# Substitutions in a minibinder against a CopG family protein

A lone glutamine sits among the leucines, valines and serines of a site built mostly from β-strands. The site belongs to the target, a CopG family ribbon-helix-helix protein from Thermodesulfobacteriota.

Target sequence: MQQFKKIETNRTMAKQKTEKVHRISISLPESLTVELDQMVIDGGYQNRSQAVAHMIRNNLDDYYGGKGSQIMAGTVTLVYDESKPNLRQKLVEIKRQYIDTVISSLNVLLENNHSLEVLQVQGPVKTLNTIVKEIRACKGVESCKIALTSTIMPPIHIKEGVNNG

The minibinder has 64 residues, forming an opening loop, a short strand and two helices.

Starting sequence: SRERFGRDAPVVFDVSGLRGSSSERKRAVLRSFAAAMRAAASTLTEEAYERIMRQIDEQIRAAQ

The two are predicted to dock like this:
């Protein structure tokens, strides 16, 4: 019992620069701020600062623990020849396998049985890289590029306190 | 055949994953599509690029 208390006291007595509070100012879209405030309430946080600090710590832990596990958003843009056998089936299988990561798509039908497709994706960087690698491996995919951002979109919530009618 | 595409190509948006999403999320996704299309512009004829961008802009306005 006394050793446990001494250890705690020693940590408190050690000067930690991380205890210094630094004020920052940020500008956020109004709808994001509304969602943040709801999350503060739902998550049992005392205030915005506590919630934001928790989110930043979690993202930093992921960053330092391995960039492959960092959650990122982005677009995967591919051009492919639909006339190749089984290509459409393979691409559908990839999208279904990664259904939690592939959010939406835009498809432009082109001449000569080609398509340009843009996938909106969000998930761990390792997963995003795996998706791109699997698409590039499909015969008939002539181009596959990914553009990443650390801007995170919230998950889609069906009827969770939001009336979109 | 030429490497530029889309002279009269239809555009199909699969936004089923956005059903029930907020207007801001829908607009953010549509702006992301616009950015990706700008990066892919060399693949398209100028007419196809302009048509696609107009359709994206229309969807953004509809999403309010």
């Amino acid at each position: 019992m006394q050793q446990f208390k001494k250890i705690e006291t020693n940590r408190t007595m050690a000067k930690q620069k991380t205890e210094k509070v630094h004020r920052i100012s940020i500008s956020l879209p109004e709808s994001l701020t509304v969602e943040l405030d709801q999350m503060v309430i739902d998550g049992g946080y005392q205030n915005r600062s506590q919630a934001v600090a928790h989110m930043i710590r979690n993202n930093l832990d992921d960053y330092y623990g391995g960039k492959g596990s960092q959650i990122m958003a982005g677009t995967v843009t591919l051009v492919y020849d639909e006339s190749k056998p089984n290509l459409r089936q393979k691409l559908v299988e990839i999208k279904r396998q990664y259904i939690d990561t592939v959010i939406s798509s835009l498809n432009v039908l082109l001449e000569n049985n080609h398509s340009l497709e843009v996938l909106q994706v969000q998930g761990p960087v390792k997963t995003l890289n795996t998706i791109v690698k699997e698409i590039r491996a499909c015969k008939g995919v002539e181009s596959c590029k990914i553009a990443l951002t650390s801007t995170i979109m919230p998950p889609i919530h069906i009827k969770e306190g939001v009336n979109n009618g | 055949s030429r490497e530029r595409f889309g002279r009269d190509a239809p555009v199909v948006f699969d936004v089923s994953g956005l059903r029930g999403s907020s207007s801001e999320r829908k607009r953010a996704v549509l702006r992301s599509f616009a950015a990706a299309m700008r990066a892919a512009a060399s693949t398209l004829t100028e007419e196809a690029y302009e048509r696609i961008m107009r359709q994206i802009d229309e969807q953004i306005r509809a999403a309010q």

Every complex described here is a computed model, and every outcome is a prediction rather than a measurement. Each variant makes one substitution in the template, the best design so far, and is compared with it. The starting sequence is the first template.

## M37G

Would the M37G variant bind the target more weakly than the template, or more strongly?

Result: Far more weakly, by prediction. In the binder's first helix, M37 rests against target L116. With glycine there, the binder finds no reliable placement. Glycine removes the nonpolar side chain and tends to destabilize helices, and either effect could contribute.

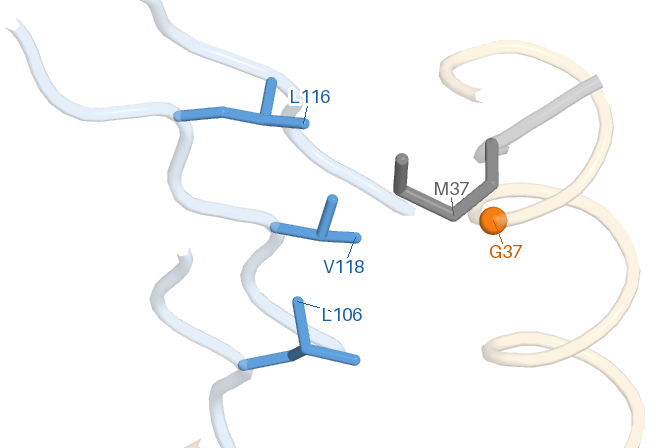
M37G near target L106, L116 and V118, with the old side chain in gray, the new residue in orange and the target's residues in blue. In every panel, a dashed line is a polar contact in that particular model; the text goes by what most predictions agree on, which may be fewer bonds.

## M37F

Does M37F make the binder less effective at binding the target?

Result: Yes, less effective in the model. Phenylalanine is nonpolar like the methionine that meets target L116, yet it yields no dependable complex. Taken with the glycine variant, this suggests that the position needs a side chain of suitable shape, and that flexible methionine fits where a rigid ring does not.

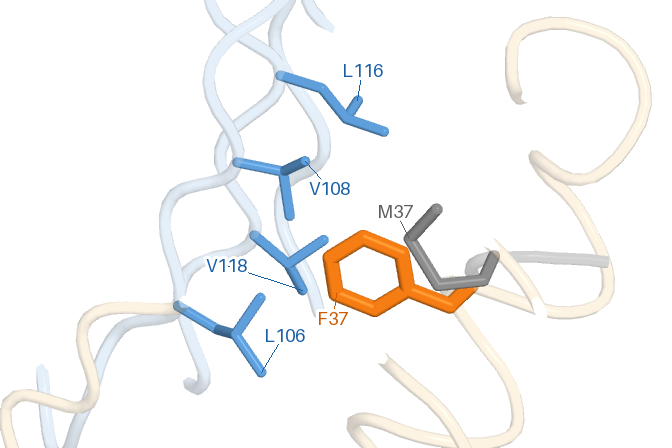
M37F with target L106, V108, L116 and V118.

## S21L

Would S21L tighten or loosen the grip on the target?

Result: Neither, the prediction suggests. Binder S21 lies in a loop and has no lasting contact with the target. Leucine reaches target M153, the binder shifts, and its L18 meets target S104. These added contacts bring no evident advantage, so the template keeps serine.

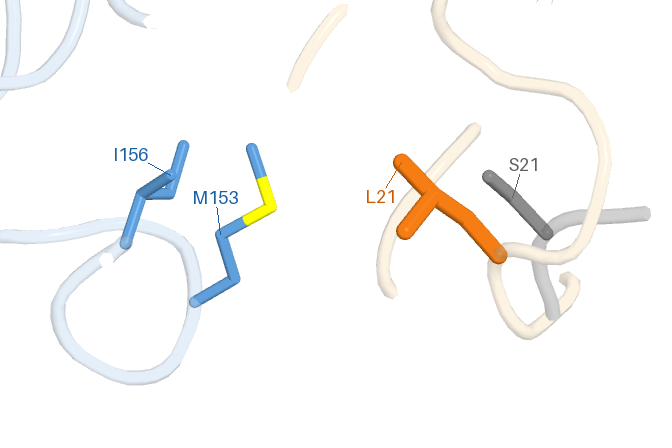
S21L with target M153 and I156.

## F5W

Is binding impaired by F5W?

Result: No, predicted binding is preserved. F5, in the binder's opening loop, lies against target L110, E111 and H114. Tryptophan keeps the same partners, although the binder moves. This patch appears to accept either aromatic ring without rewarding the larger one, and F5 stays.

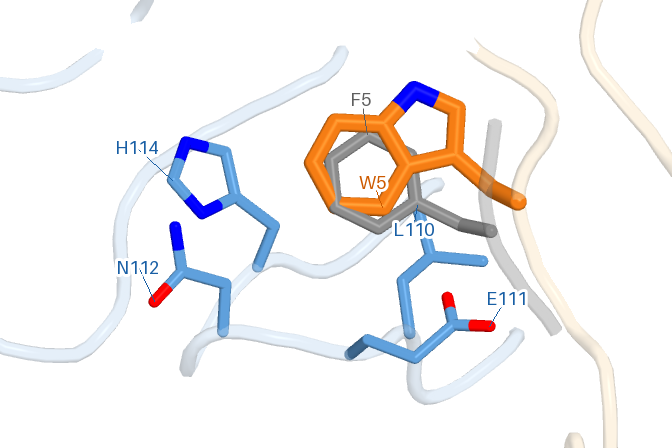
F5W beside target L110, E111, N112 and H114.

## P10K

Would the P10K variant bind more weakly than the template, or more strongly?

Result: Probably neither; the two are predicted to be roughly equal. Binder loop residue P10 touches target L109 and shares a backbone hydrogen bond with it. In a shifted pose, lysine loses the packing but retains the bond, suggesting that the proline ring is dispensable. The template is unchanged.

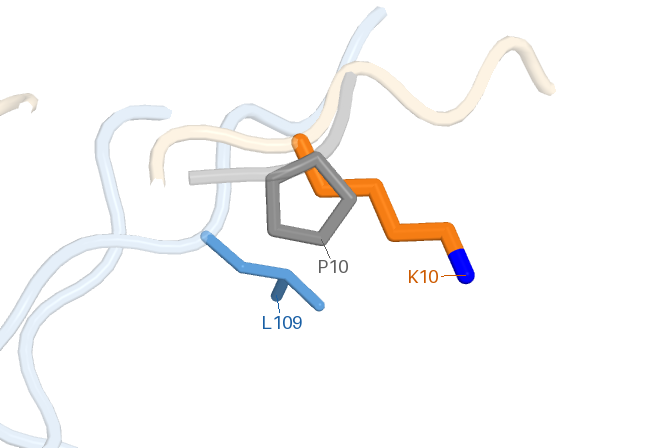
P10K next to target L109.

## L18A

Does L18A leave the binder less effective at binding?

Result: No, it is expected to be about equally effective. Binder loop residue L18 leans on target I103, whereas alanine only grazes target S104. The binder repositions: its V12 trades a backbone bond with target N107 for bonding and packing with target L109, and its A9 meets target E111. Binder D14 and I56 lose target S105 and L106, respectively. Gains may offset losses, and the template keeps L18.

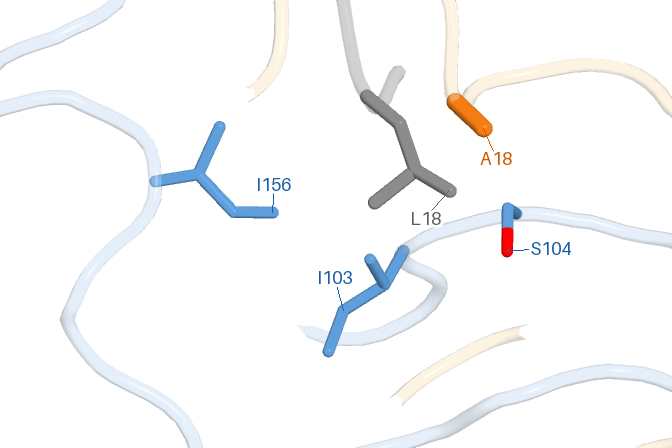
L18A with target I103, S104 and I156.

## A36F

Would A36F tighten or loosen the binder's hold?

Result: Loosen it greatly, according to the model. A36 points its methyl group from the binder's first helix toward target T75 and V118. With phenylalanine, no trustworthy arrangement emerges. The helix probably lies too close to the target's strands here to make room for a ring.

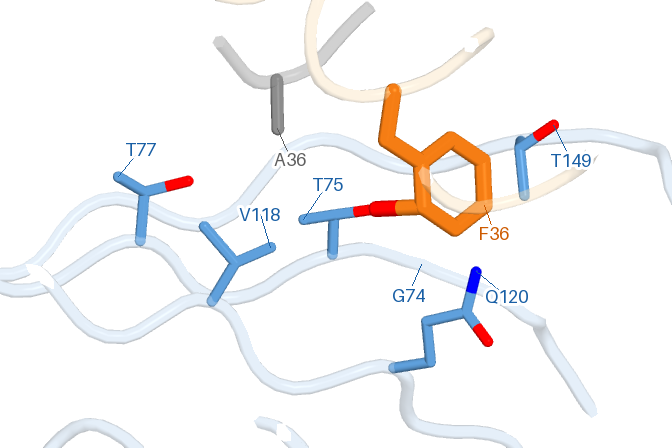
A36F among target G74, T75, T77, V118, Q120 and T149.

## F33E

Is binding impaired by F33E?

Result: Yes, it is predicted to be impaired. From the binder's first helix, F33 spreads across target S104, S105, L106, V118 and Q120. Glutamate leaves the binder without a well-defined pose. It likely suffers both from losing the broad ring and from bringing a charge against leucine and valine, which cannot replace the water around it.

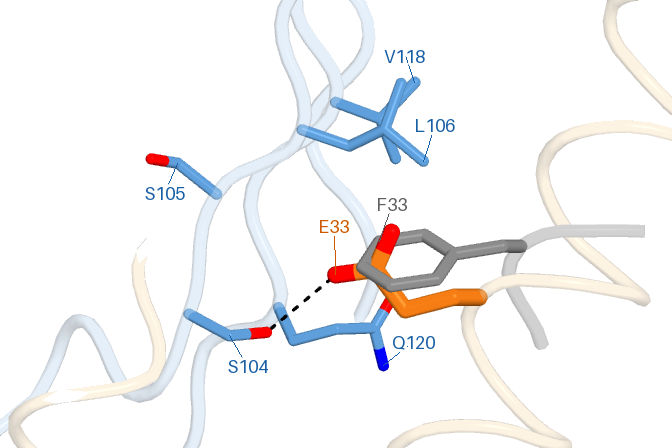
F33E facing target S104, S105, L106, V118 and Q120.

## E24F

Would the E24F variant bind the target more weakly than the template, or more strongly?

Result: Probably neither; computed binding is about level. Binder E24, in the first helix, makes no persistent contact with the target. Neither does phenylalanine, even though the pose changes. A nonpolar ring presumably offers little without a surface to cover, and it is not carried forward.

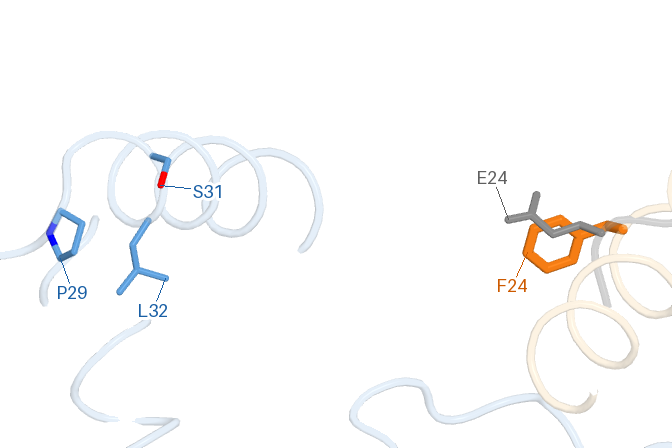
E24F with target P29, S31 and L32.

## I52V

Does I52V render the binder less effective at binding the target?

Result: No, it is predicted to be more effective. I52, in the binder's second helix, presses on target V108. Valine is one carbon smaller and only brushes target L106 and V108 as the binder resettles. Trimming the side chain may let the rest of the interface seat better, though the contacts alone do not explain the gain. I52V enters the template.

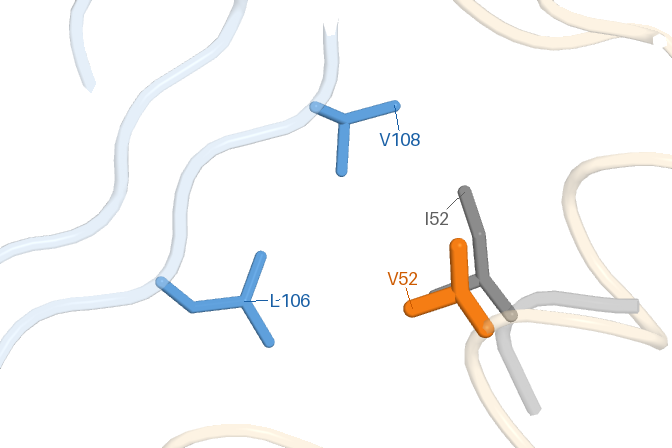
I52V near target L106 and V108.

## L44V

Would L44V tighten or loosen the grip on the target?

Result: Loosen it, by prediction. L44, in the loop between the binder's helices, lightly touches target V108 and L110. Valine settles against target L116 instead, and the binder moves. Its V11 gains target V108, but its R25 loses a hydrogen bond to the backbone of target P154, and its V29 leaves target M153. The first helix may lose more than the loops gain, so L44 remains.

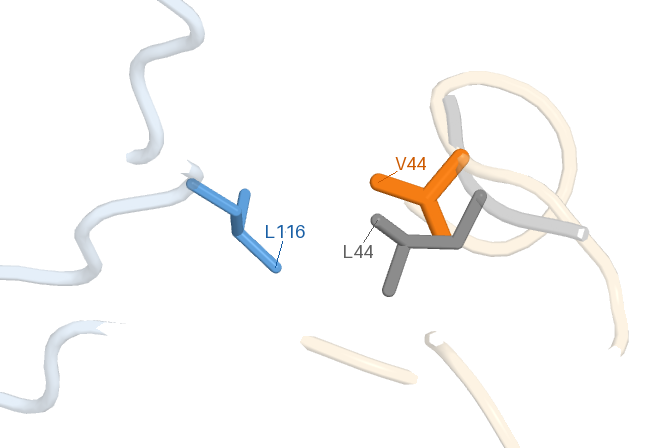
L44V beside target L116, with the old binder superimposed on the new pose.

## F33L

Is binding impaired by F33L?

Result: Yes, severely, in the model. Binder F33 covers target S104 through L106, along with V118 and Q120, whereas the leucine variant cannot be placed with any certainty. Since leucine is also hydrophobic, the loss suggests that this surface calls for the reach and flat face of the ring.

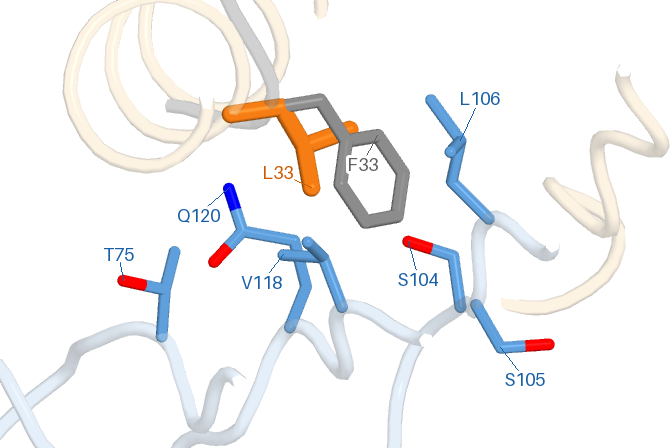
F33L among target T75, S104, S105, L106, V118 and Q120.

## R7M

Would the R7M variant bind more weakly than the template, or more strongly?

Result: Far more strongly, the prediction says. In the current template, binder loop residue R7 has no stable partner on the target. Methionine lies against target V108. Binder G6 also gains hydrogen bonding to target E111, including a backbone pairing, and binder F5 gains target H114, while binder P10 stops packing against target L109. An uncharged, flexible side chain suits the valine surface and may anchor the surrounding loop. R7M joins I52V in the template.

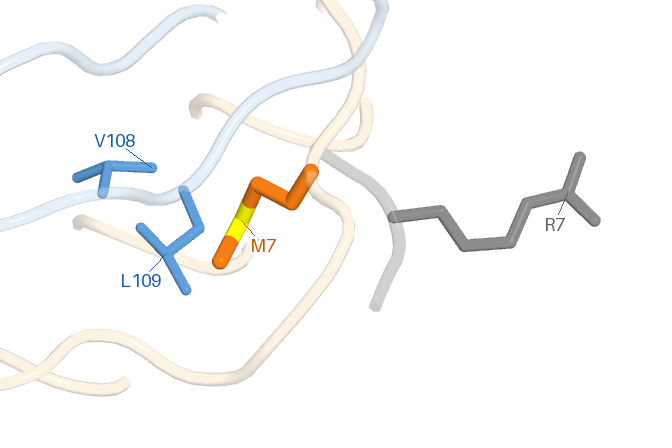
R7M next to target V108 and L109.

## F33I

Does F33I make the binder less effective at binding?

Result: Yes, it is expected to be less effective. Isoleucine keeps the phenylalanine's contacts with target L106 and V118 but loses target S104, S105 and Q120. Elsewhere, binder T43 picks up target V79. As with leucine, a smaller branched side chain seems unable to stand in for the ring, and the template retains F33.

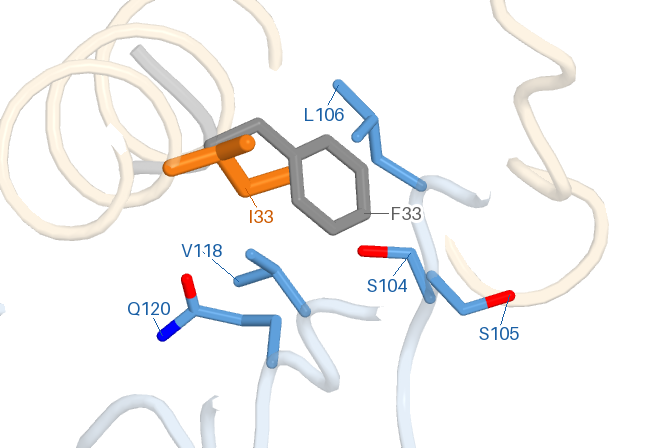
F33I facing target S104, S105, L106, V118 and Q120.

## G17F

Would G17F tighten or loosen the binder's hold?

Result: Loosen it sharply, as modelled. G17, in the loop after the binder's strand, skims target I103, while phenylalanine rests on target S104. That exchange does not account for so large a loss. The loop may need a backbone shape that glycine adopts easily, or it may lack room for a ring. Glycine stays.

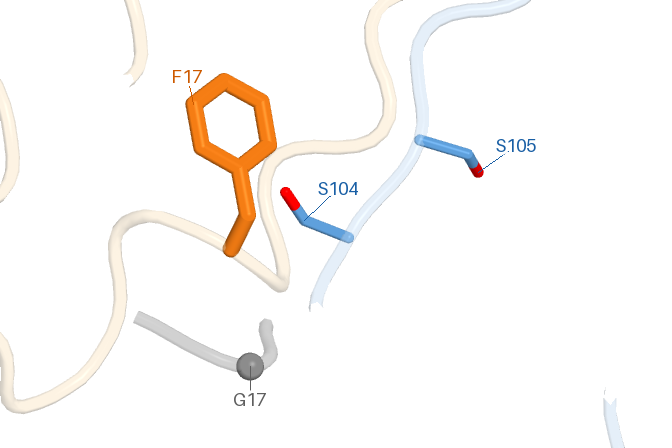
G17F near target S104 and S105, with the old binder overlaid on the new pose.

## D8L

Is binding impaired by D8L?

Result: Not at all; predicted binding is enhanced. In the binder's opening loop, D8 shares a backbone hydrogen bond with target L109 and touches target L110 and E111. Leucine keeps all of this and also packs against L109. Binder E3 gains a hydrogen bond to target N112, while binder A9 and R25 part from target L109 and P154, respectively. Leucine plausibly matches the target's leucines better and removes a negative charge near its E111. D8L is carried into the template.

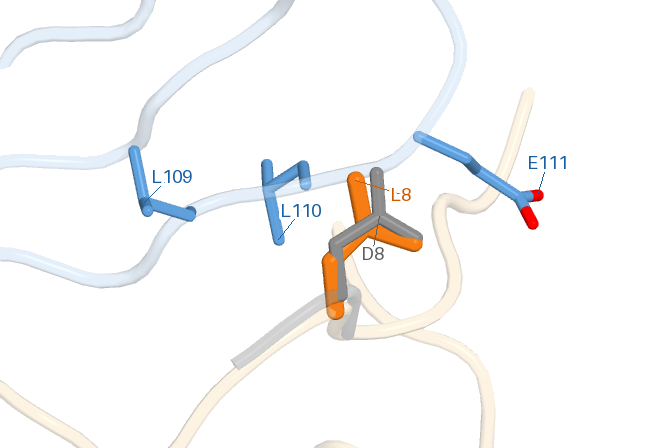
D8L alongside target L109, L110 and E111.

## L18I

Would the L18I variant bind the target more weakly than the template, or more strongly?

Result: Probably neither; the models are roughly on a par. Binder L18 sits against target I103, and isoleucine makes only glancing contact with target I103 and S104. Together with the alanine variant, this implies that close packing at this loop position matters little. The template is unchanged.

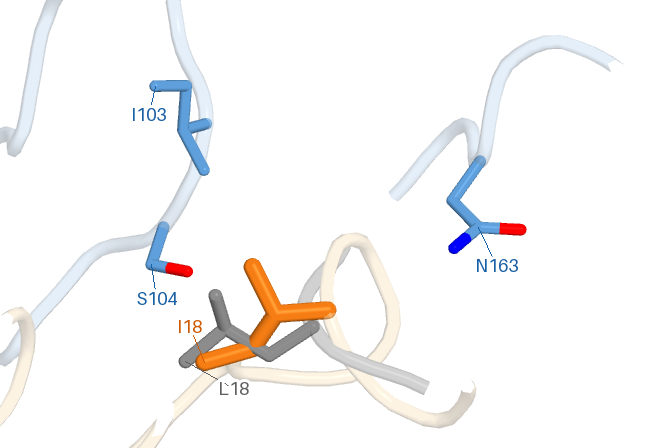
L18I with target I103, S104 and N163.

## D14N

Does D14N render the binder less effective at binding the target?

Result: No, it is about equally effective by prediction. D14, in the binder's strand, pairs its backbone with that of target S105, and asparagine does the same. Binder L18 gains target S104, while binder E3 loses its bond to target N112. The charge appears unnecessary for a contact made by the main chain, and the template keeps D14.

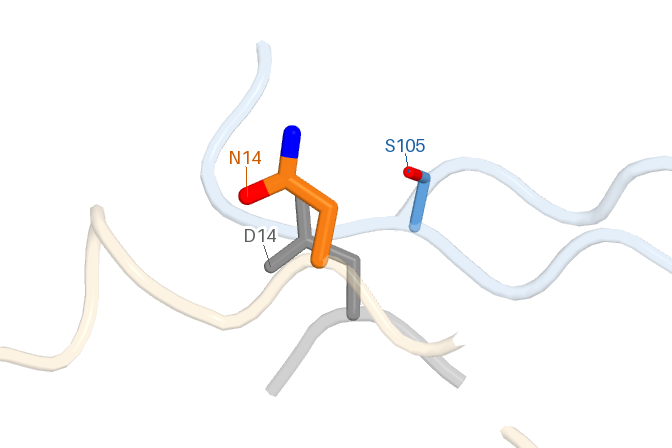
D14N opposite target S105.

## V11N

Would V11N tighten or loosen the grip on the target?

Result: Loosen it, the model indicates. V11, just before the binder's strand, nestles against target L106, whereas asparagine finds no consistent partner. The strand pairing slips: binder V12 moves from target N107 to L109, and binder D14 from target S105 to N107. Binder L8 also loses target E111. The nonpolar valine may help hold the strand in register, and it stays.

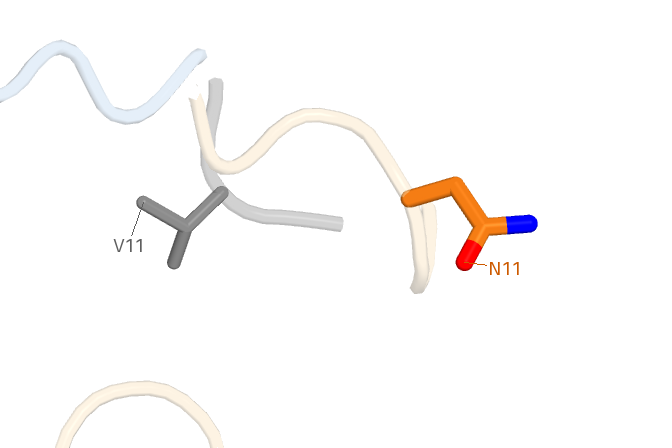
V11N with the old binder superimposed on the new pose and no target residue near enough to draw.

## The final design

The best design combines I52V, R7M and D8L. It is predicted to bind far better than the starting design, and its interface is modelled with confidence.

Final sequence: SRERFGMLAPVVFDVSGLRGSSSERKRAVLRSFAAAMRAAASTLTEEAYERVMRQIDEQIRAAQ

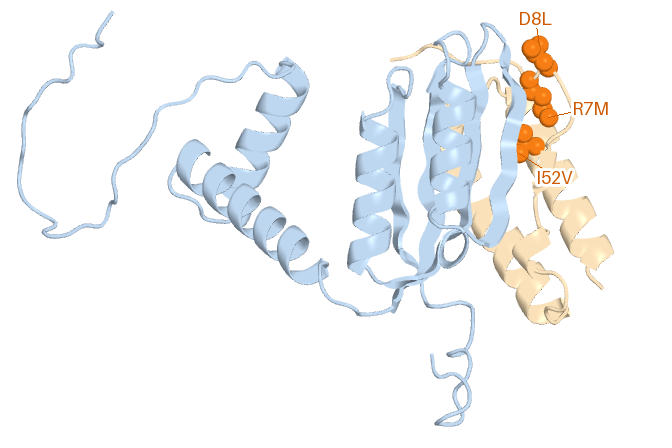
The whole final complex, with the target in pale blue, the binder in pale orange and the side chains that differ from the start as orange spheres.

## What does this target want from a binder?

The predictions favor a binder that pairs its backbone with the target's strand and covers the neighboring surface with well-fitted nonpolar side chains. Binder G6, L8, V12 and D14 supply the pairing, with target E111, L109, N107 and S105, respectively. Along this stretch, the models prefer methionine at binder position 7 against target V108, leucine at 8 against target L109 and L110, and valine at 11 against target L106. The charged or polar alternatives fare worse at each.

In the binder's first helix, the predictions favor phenylalanine at 33 to span target S104, L106, V118 and Q120, a small alanine at 36 against target T75 and V118, and flexible methionine at 37 against target L116. Elsewhere in the binder, they prefer glycine to phenylalanine at 17, leucine to valine at 44, and valine to isoleucine at 52. Binder positions 5, 10, 14, 18, 21 and 24 tolerate the substitutions tried without clear benefit.

The changes to avoid, on these predictions, are bulk at binder position 17 or 36, loss of the ring at 33, and glycine or a rigid ring at 37. Added hydrophobicity appears to help only where the side chain fits the surface it faces.